User: A tyrosine on one of the target's loops lies against two helices of the starting binder. The target is a Zn-ribbon domain-containing OB-fold protein from Actinomycetes, possibly just one domain of it, and the minibinder has 68 residues.

Target sequence: MLLDDHPELMPPMTEANRPYWEGCNANELRLQCCSDCATWRFPESPICPNCLGSRSEWLAVSGEATVFSWVVMHQKYFAAVADQAPYLVAMVRLAEGPMMVTTLDIDPADLSIDQPVSLAFRRATATQQIPMFTAVSR

Starting binder: NKEDEEDLREFLRALKRAGRIMSKQMKKQGKESEKLKEFEKAVEEFEKDLSEEKALEAIRQLFRFMYQ

The two are predicted to dock like this:
């Protein structure tokens, strides 16, 4: 497990983002969708960035996204990631609109801007999954 | 040792590049992020003190930004 030996690297769950983390363990990426104007947002916020409404629902996104930009990390600085270098820190745009920073399970040599990617999950600790993105399979 | 120090410097360079890319794109979209600012601060502290402790803190702040 990527973070089993380093649980301190996991961000804290809060009441405001609990549905996001619960969704990850259910293999869903749940984001806020404004109940008034249907704008999707990430990270969580009490106020819609488009219409300023305060009502929202937590809904699963499609899992479709495109690669916006990335950085290849070549460094092996502690044991938990030593055998995963190089790895990618990427910004993706979800089909629903929001941008996310995430990891990609794609060979950097095969990667291109605007490449379609799809949502997957990986175990970060014994009790928590995190989202990641992979190449669109056939 | 010398190999470990160069590894930390290379990681610092990658983190600085990631921060610049993310900051530039958020500014173009008219967005600001306190968690991005916290990550950038952790990278500055890592630059000032090239140690595993500071590297770990920088990656922790990156994860907090990524999964905010």
């Amino acid at each position: 497990m990527l973070l089993d030996d380093h649980p301190e690297l996991m961000p804290p769950m809060t009441e405001a983002n609990r549905p996001y983390w619960e969704g990850c363990n259910a293999n869903e990426l749940r984001l806020q969708c404004c109940s008034d104007c249907a704008t999707w947002r990430f990270p969580e916020s009490p106020i819609c960035p488009n219409c300023l409404g305060s009502r929202s629902e937590w809904l699963a996104v499609s899992g479709e996204a495109t690669v916006f930009s990335w950085v290849v990390m070549h460094q092996k600085y502690f044991a938990a990631v030593a055998d995963q270098a190089p790895y990618l820190v990427a910004m993706v745009r979800l089909a629903e609109g929001p941008m996310m920073v995430t990891t990609l399970d794609i060979d950097p040599a095969d990667l291109s801007i605007d490449q379609p990617v799809s949502l997957a999950f990986r175990r970060a600790t014994a009790t928590q999954q995190i989202p990641m993105f992979t190449a669109v399979s056939r | 040792n010398k190999e470990d120090e160069e590894d930390l410097r290379e990681f610092l360079r990658a983190l600085k590049r990631a921060g610049r890319i993310m900051s530039k794109q958020m500014k173009k979209q008219g967005k600001e992020s306190e968690k991005l600012k916290e990550f950038e601060k952790a990278v500055e502290e890592f630059e000032k003190d090239l140690s595993e402790e500071k590297a770990l803190e920088a990656i922790r702040q990156l994860f907090r930004f990524m999964y905010q």

How do they fit together?

Advisor: That tyrosine is Tyr77. The binder's first helix runs past it and along the target's Met73, while the third helix reaches target Phe78, Leu9 and Val101. All structures and binding outcomes here are computed, and none is measured. Each candidate is compared with the baseline, the best design up to that point.

User: The first candidate changes binder Asp7 to Asn and Gln25 to Glu. Asp7 hydrogen-bonds to the backbone of target Gln75, and Gln25 grazes target Met91 and Met99. What happens?

Advisor: The pair is predicted to be neutral, so the baseline stays. The pose shifts, putting Asn7 against target Tyr77 and Glu25 against Phe68 and Met91. The new packing may offset the lost hydrogen bond.

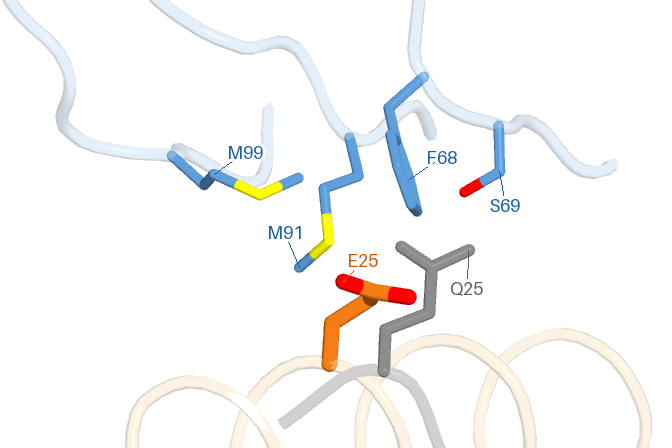
Gln25 to Glu near target Phe68, Met91 and Met99, with the old side chain gray, the new one orange and target residues blue. The close-ups each come from a single predicted structure, whose polar contacts are dashed; some don't hold up in repeat predictions, and the text doesn't count them.

User: What about binder Met26 to Leu? That methionine has no lasting contact with the target.

Advisor: It scores level with the baseline and is left out. Leucine makes no lasting contact either, so the swap probably has little to act on.

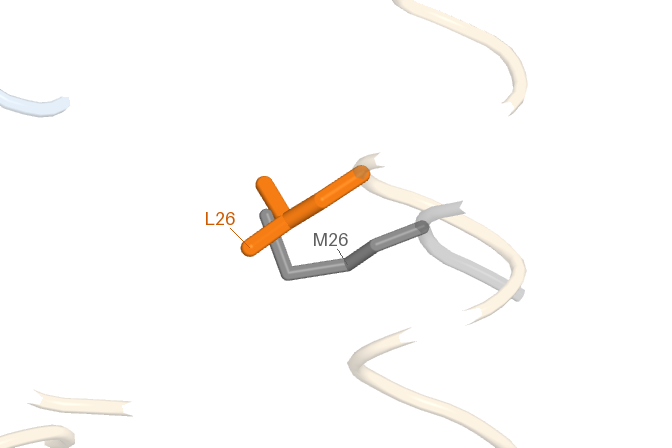
Met26 to Leu, with no target residue close enough to draw.

User: Binder Phe11 rests on target Met73, Gln75 and Tyr77. What does Phe11 to Asn do?

Advisor: The calculation has no preference, and Phe11 stays. Asparagine only brushes target His74, Gln75 and Phe78. The contacts don't explain why losing the ring costs so little.

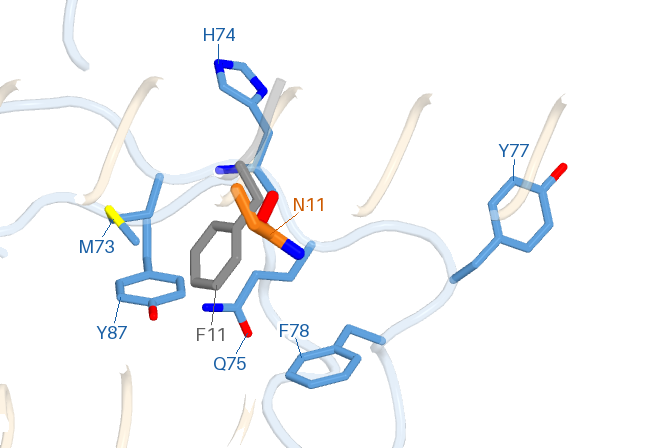
Phe11 to Asn among target Met73, Gln75, Tyr77 and Phe78.

User: And binder Asp7 to Ser, replacing the residue that bonds to target Gln75's backbone?

Advisor: It ranks about the same and is not kept. The binder adopts a different pose, with serine grazing target Val71 and Val72, which suggests its placement is not yet well settled.

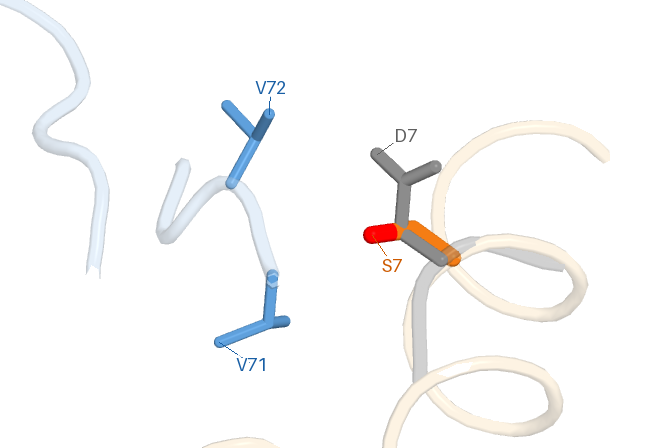
Asp7 to Ser near target Val71 and Val72, with the old binder overlaid on the new pose.

User: Next come binder Phe11 to Gln and Gln29 to Leu. Phe11 still sits on target Met73, Gln75 and Tyr77, while Gln29 skims target Met99.

Advisor: Predicted binding is essentially unchanged, as is the baseline. Gln11 lightly touches target Met73, His74 and Gln75, and Leu29 finds no stable partner. Position 11 again seems to tolerate a polar amide.

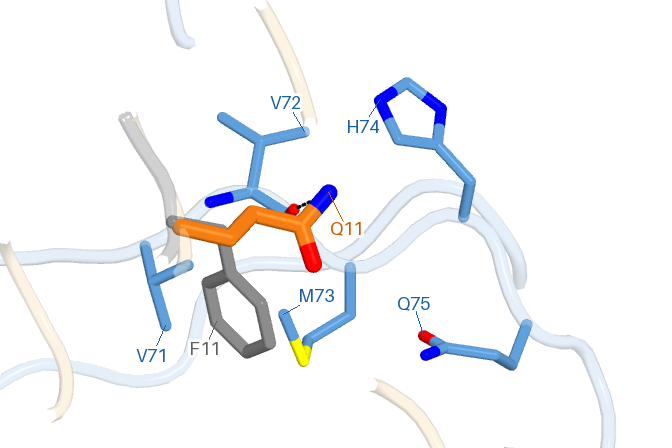
Phe11 to Gln near target Met73, His74 and Gln75, with the old binder overlaid on the new pose.

User: Suppose binder Leu8 goes to Tyr and Phe11 to Ile. Both original residues touch target Tyr77.

Advisor: That combination is predicted to be deleterious and is dropped. No reliable pose emerges. A larger ring beside a beta-branched residue might fit poorly around Tyr77, but neither mutation can be blamed individually.

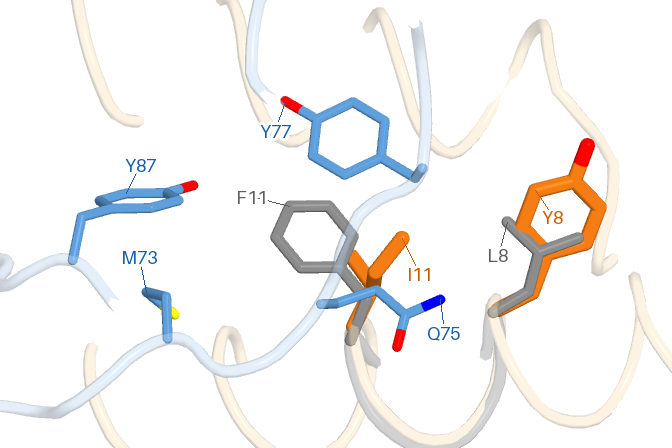
Leu8 to Tyr and Phe11 to Ile, overlaid on the earlier pose near target Met73, Gln75 and Tyr77.

User: In the third helix, binder Ile59 contacts target Tyr77 and Phe78. How does Ile59 to Trp fare?

Advisor: It is predicted to boost binding and becomes the baseline. Tryptophan keeps target Phe78 and reaches Leu9 and Val81, so its broad ring probably spans a hydrophobic patch too wide for isoleucine. Elsewhere, binder Ile21 gains target Val71, binder Phe63 gains target Pro11, and binder Gln25 hydrogen-bonds to the backbone of target Met99.

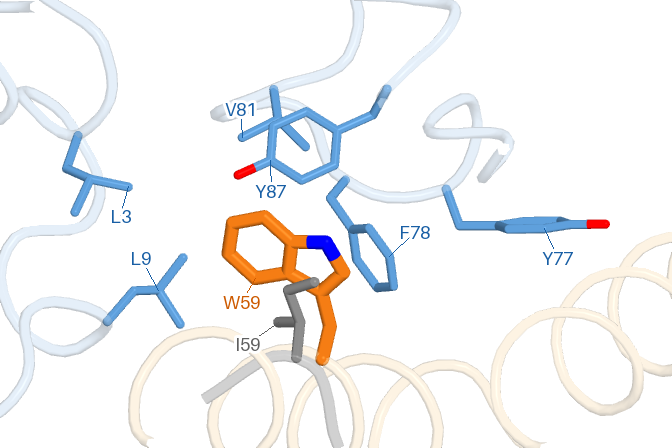
Ile59 to Trp among target Leu9, Tyr77, Phe78 and Val81.

User: Now binder Lys24 to Leu with Arg64 to Met. The lysine lies on target Phe68 and Met91, the arginine on target Pro11.

Advisor: This candidate scores on a par with the baseline and is set aside. Leu24 keeps target Met91, and Met64 covers Pro11 and Pro12, but binder Leu15, Met66 and Gln68 lose contacts. Extra hydrophobicity here appears to bring no net gain.

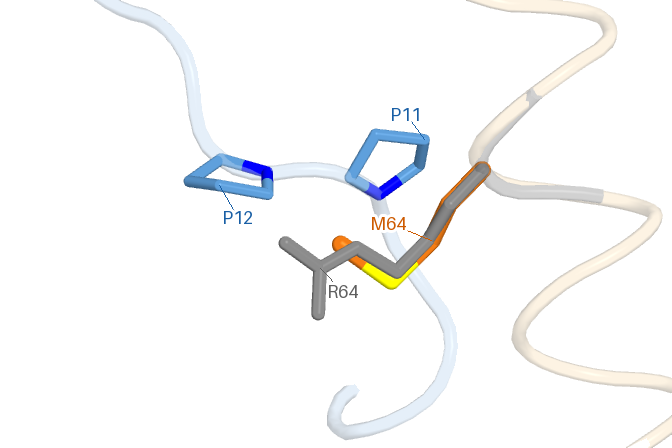
Arg64 to Met beside target Pro11 and Pro12.

User: Binder Tyr67, just past the third helix, touches target Trp21, Ile130 and Pro131, and hydrogen-bonds to that proline's backbone. What about Tyr67 to Ile?

Advisor: The calculation strongly disfavors it, so tyrosine stays. The model cannot place this binder with confidence. Isoleucine lacks the ring's reach and the hydroxyl, and may leave this end of the interface unanchored.

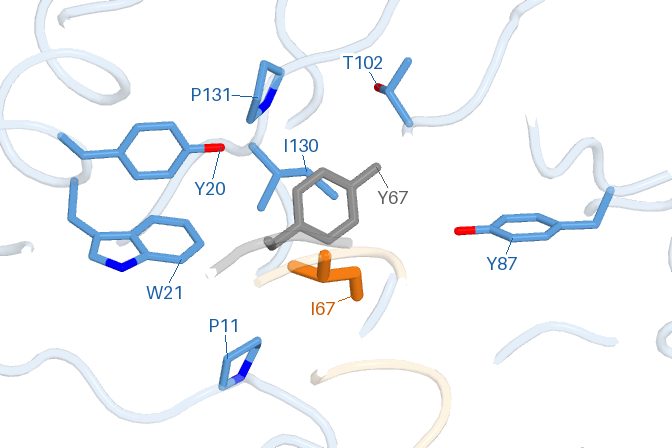
Tyr67 to Ile, overlaid on the earlier pose near target Trp21, Ile130 and Pro131.

User: Take binder Asp7 to Ser with Lys31 to Asn. Asp7 now leans on target Tyr77, and Lys31 hydrogen-bonds to the backbone of target Pro43.

Advisor: The pair scores below the baseline and is discarded. Neither new residue holds a contact, the pose shifts, and binder Phe63, Arg64 and Tyr67 each lose an interaction. Shorter side chains may fail to reach their partners, though the two effects cannot be separated.

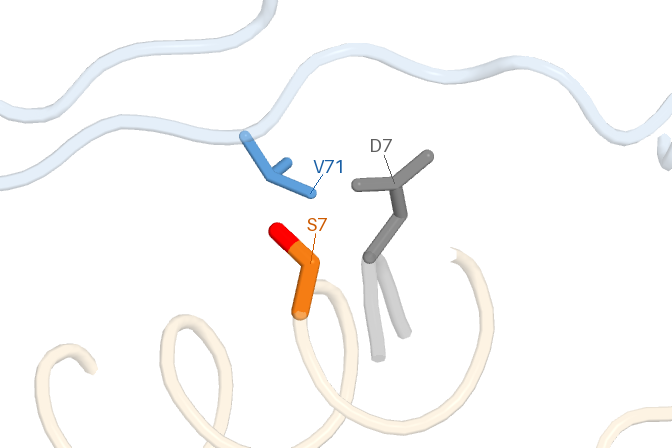
Asp7 to Ser near target Val71, with the old binder overlaid on the new pose.

User: What of binder Ala55 to Ile and Tyr67 to Pro? Ala55 touches target Phe78, and Tyr67 lies among target Trp21, Ile130 and Pro131.

Advisor: The candidate ranks far worse, with no trustworthy pose, and is not adopted. Losing the tyrosine could be enough, given the isoleucine result at 67, but crowding at 55 may contribute.

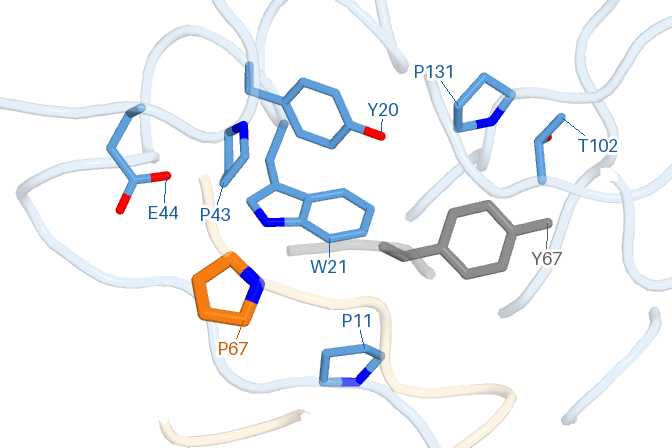
Tyr67 to Pro, overlaid on the earlier pose near target Tyr20, Trp21 and Pro131.

User: Consider binder Leu8 to Met and Phe63 to Ile. Leu8 contacts target Tyr77, while Phe63 nestles among target Leu2, Leu3, Pro11 and Ile130.

Advisor: Together they are predicted to diminish binding, so the baseline holds. Met8 keeps target Tyr77, but in a shifted pose Ile63 meets only target Glu8, and binder Met22, Gln25 and Arg64 lose interactions. Leaving that hydrophobic cluster is the likelier cause, although it is not isolated.

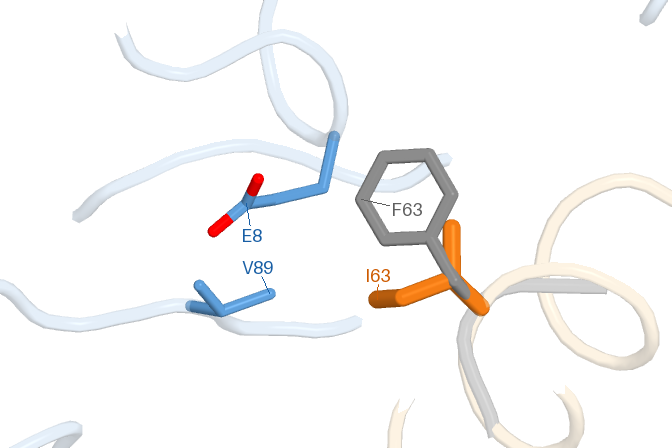
Phe63 to Ile with target Glu8 and Val89, the old binder overlaid on the new pose.

User: Binder Phe11 currently touches target Met73, Tyr77 and Phe78. What about Phe11 to Pro?

Advisor: The calculation disfavors it, and it is not kept. Proline retains target Tyr77 and Phe78 but loses Met73, and binder Ile21, Gln25 and Lys28 lose contacts too. Since amides were tolerated earlier, proline's disruption of the helix may matter more than the missing ring.

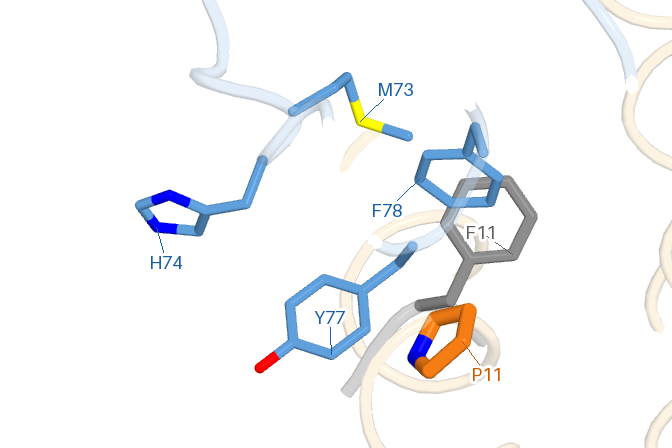
Phe11 to Pro near target Met73, Tyr77 and Phe78.

User: Then binder Asp7 to Asn with Ile21 to Met. Asp7 is against target Tyr77, and Ile21 against target Trp70 and Val71.

Advisor: This one ranks worse and is passed over. In a different pose, Asn7 just reaches target Val71 and Met21 grazes Arg93. Both have left their former partners, and it is unclear which mutation drives the move.

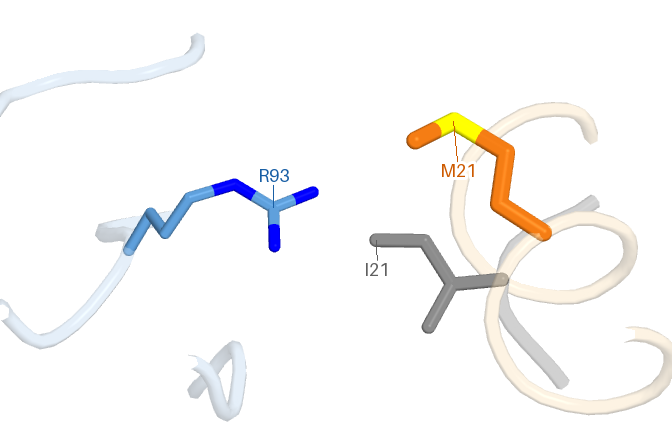
Ile21 to Met near target Arg93, with the old binder overlaid on the new pose.

User: How about binder Phe11 to Tyr, starting from the same contacts with target Met73, Tyr77 and Phe78?

Advisor: It is predicted to be beneficial and joins Trp59 in the baseline. The ring lies against target Met73, Gln75 and Tyr77, and the residue now hydrogen-bonds to target Tyr87. The added hydroxyl probably supplies a polar anchor while preserving aromatic packing. Binder Trp59 also picks up target Leu3.

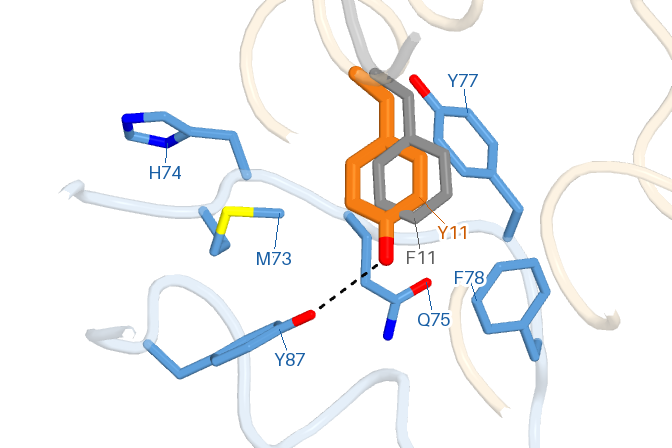
Phe11 to Tyr among target Met73, Gln75, Tyr77 and Tyr87.

User: What happens with binder Ile21 to Met and Arg60 to Lys? Ile21 touches target Trp70 and Val71, and Arg60 touches target Leu9.

Advisor: The candidate scores far above the baseline and replaces it. Met21 extends across target Ser69, Trp70, Val71, Val89 and Met91, while Lys60 keeps Leu9. A long, flexible side chain plausibly suits these strands. Yet Met21 ranked worse alongside Asn7, before Tyr11 was present, so any benefit seems to depend on context, and Lys60 may share the credit.

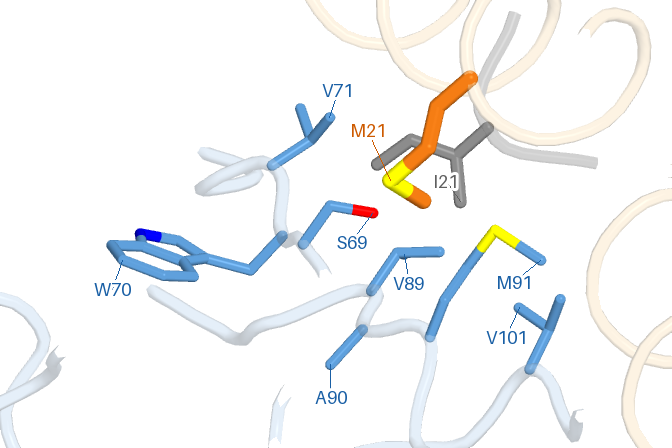
Ile21 to Met against target Ser69, Trp70, Val71, Val89 and Met91.

User: And binder Ala14 to Asp with Gln29 to Glu? Ala14 sits on target Met73, and Gln29 brushes target Met99.

Advisor: The calculation favors the pair, and both are carried forward. Asp14 keeps target Met73 and hydrogen-bonds to the backbone and side chain of His74. Glu29 forms a salt bridge with target Arg93. Each acid finds a suitable partner, so either or both may help. Binder Arg64 gains a hydrogen bond to target Met10's backbone, while binder Tyr67 loses its bond to target Pro131.

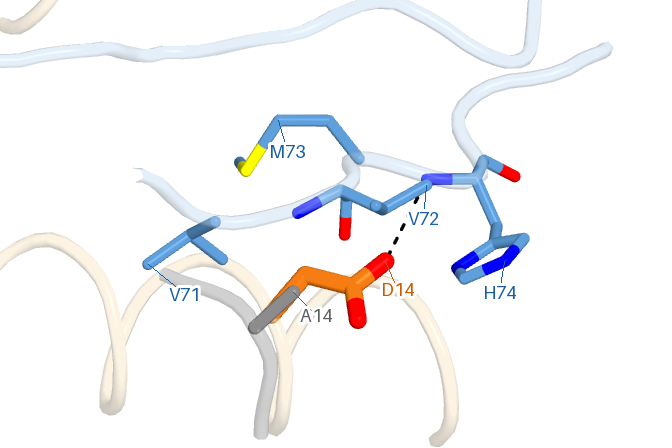
Ala14 to Asp beside target Met73 and His74.

User: Binder Glu10 also touches target His74. What does Glu10 to Leu do?

Advisor: The mutation is predicted to be neutral, and Glu10 stays. Leucine makes no persistent contact, suggesting that this position contributes little.

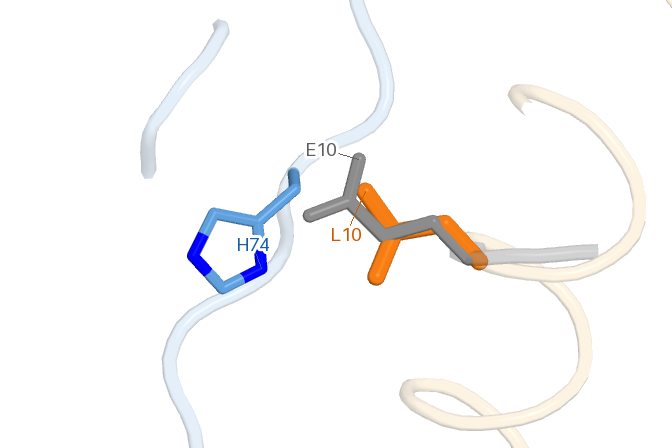
Glu10 to Leu near target His74.

User: Which design comes out best overall?

Advisor: The one combining Tyr11, Asp14, Met21, Glu29, Trp59 and Lys60. It ranks far better than the start, and its interface is predicted with confidence.

Final binder: NKEDEEDLREYLRDLKRAGRMMSKQMKKEGKESEKLKEFEKAVEEFEKDLSEEKALEAWKQLFRFMYQ

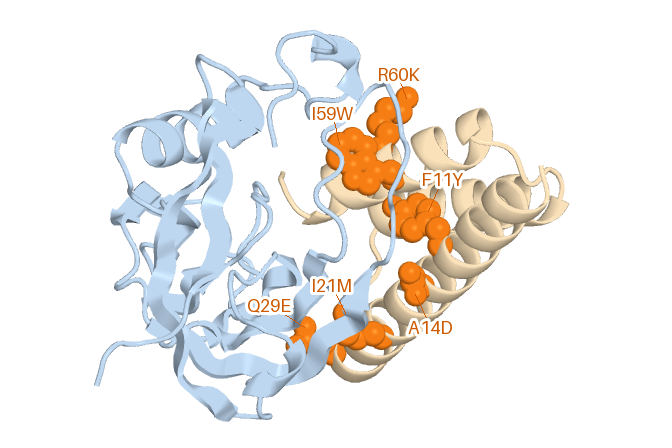
The final complex, with the target pale blue, the binder pale orange and side chains that differ from the start as orange spheres.

User: So what does this target want from a binder?

Advisor: The predictions favor large aromatics in and just after the third helix: Trp59 across target Leu3, Leu9, Phe78 and Val81, Tyr67 against target Trp21, Ile130 and Pro131, and probably Phe63 by target Pro11. At 67, the ring seems more important than its hydrogen bond.

Along the first helix, they favor Tyr11 bonding to target Tyr87 and, in the company of Lys60, Met21 lying across the target's strands. Acids at 14 and 29, facing target His74 and Arg93, are favored as a pair.

Added hydrophobicity at binder positions 10, 24 and 64 brings no predicted gain in the candidates tried. The calculations argue against proline at 11 and, most strongly, against giving up Tyr67, with more tentative warnings against shrinking Phe63 or combining Tyr8 with Ile11.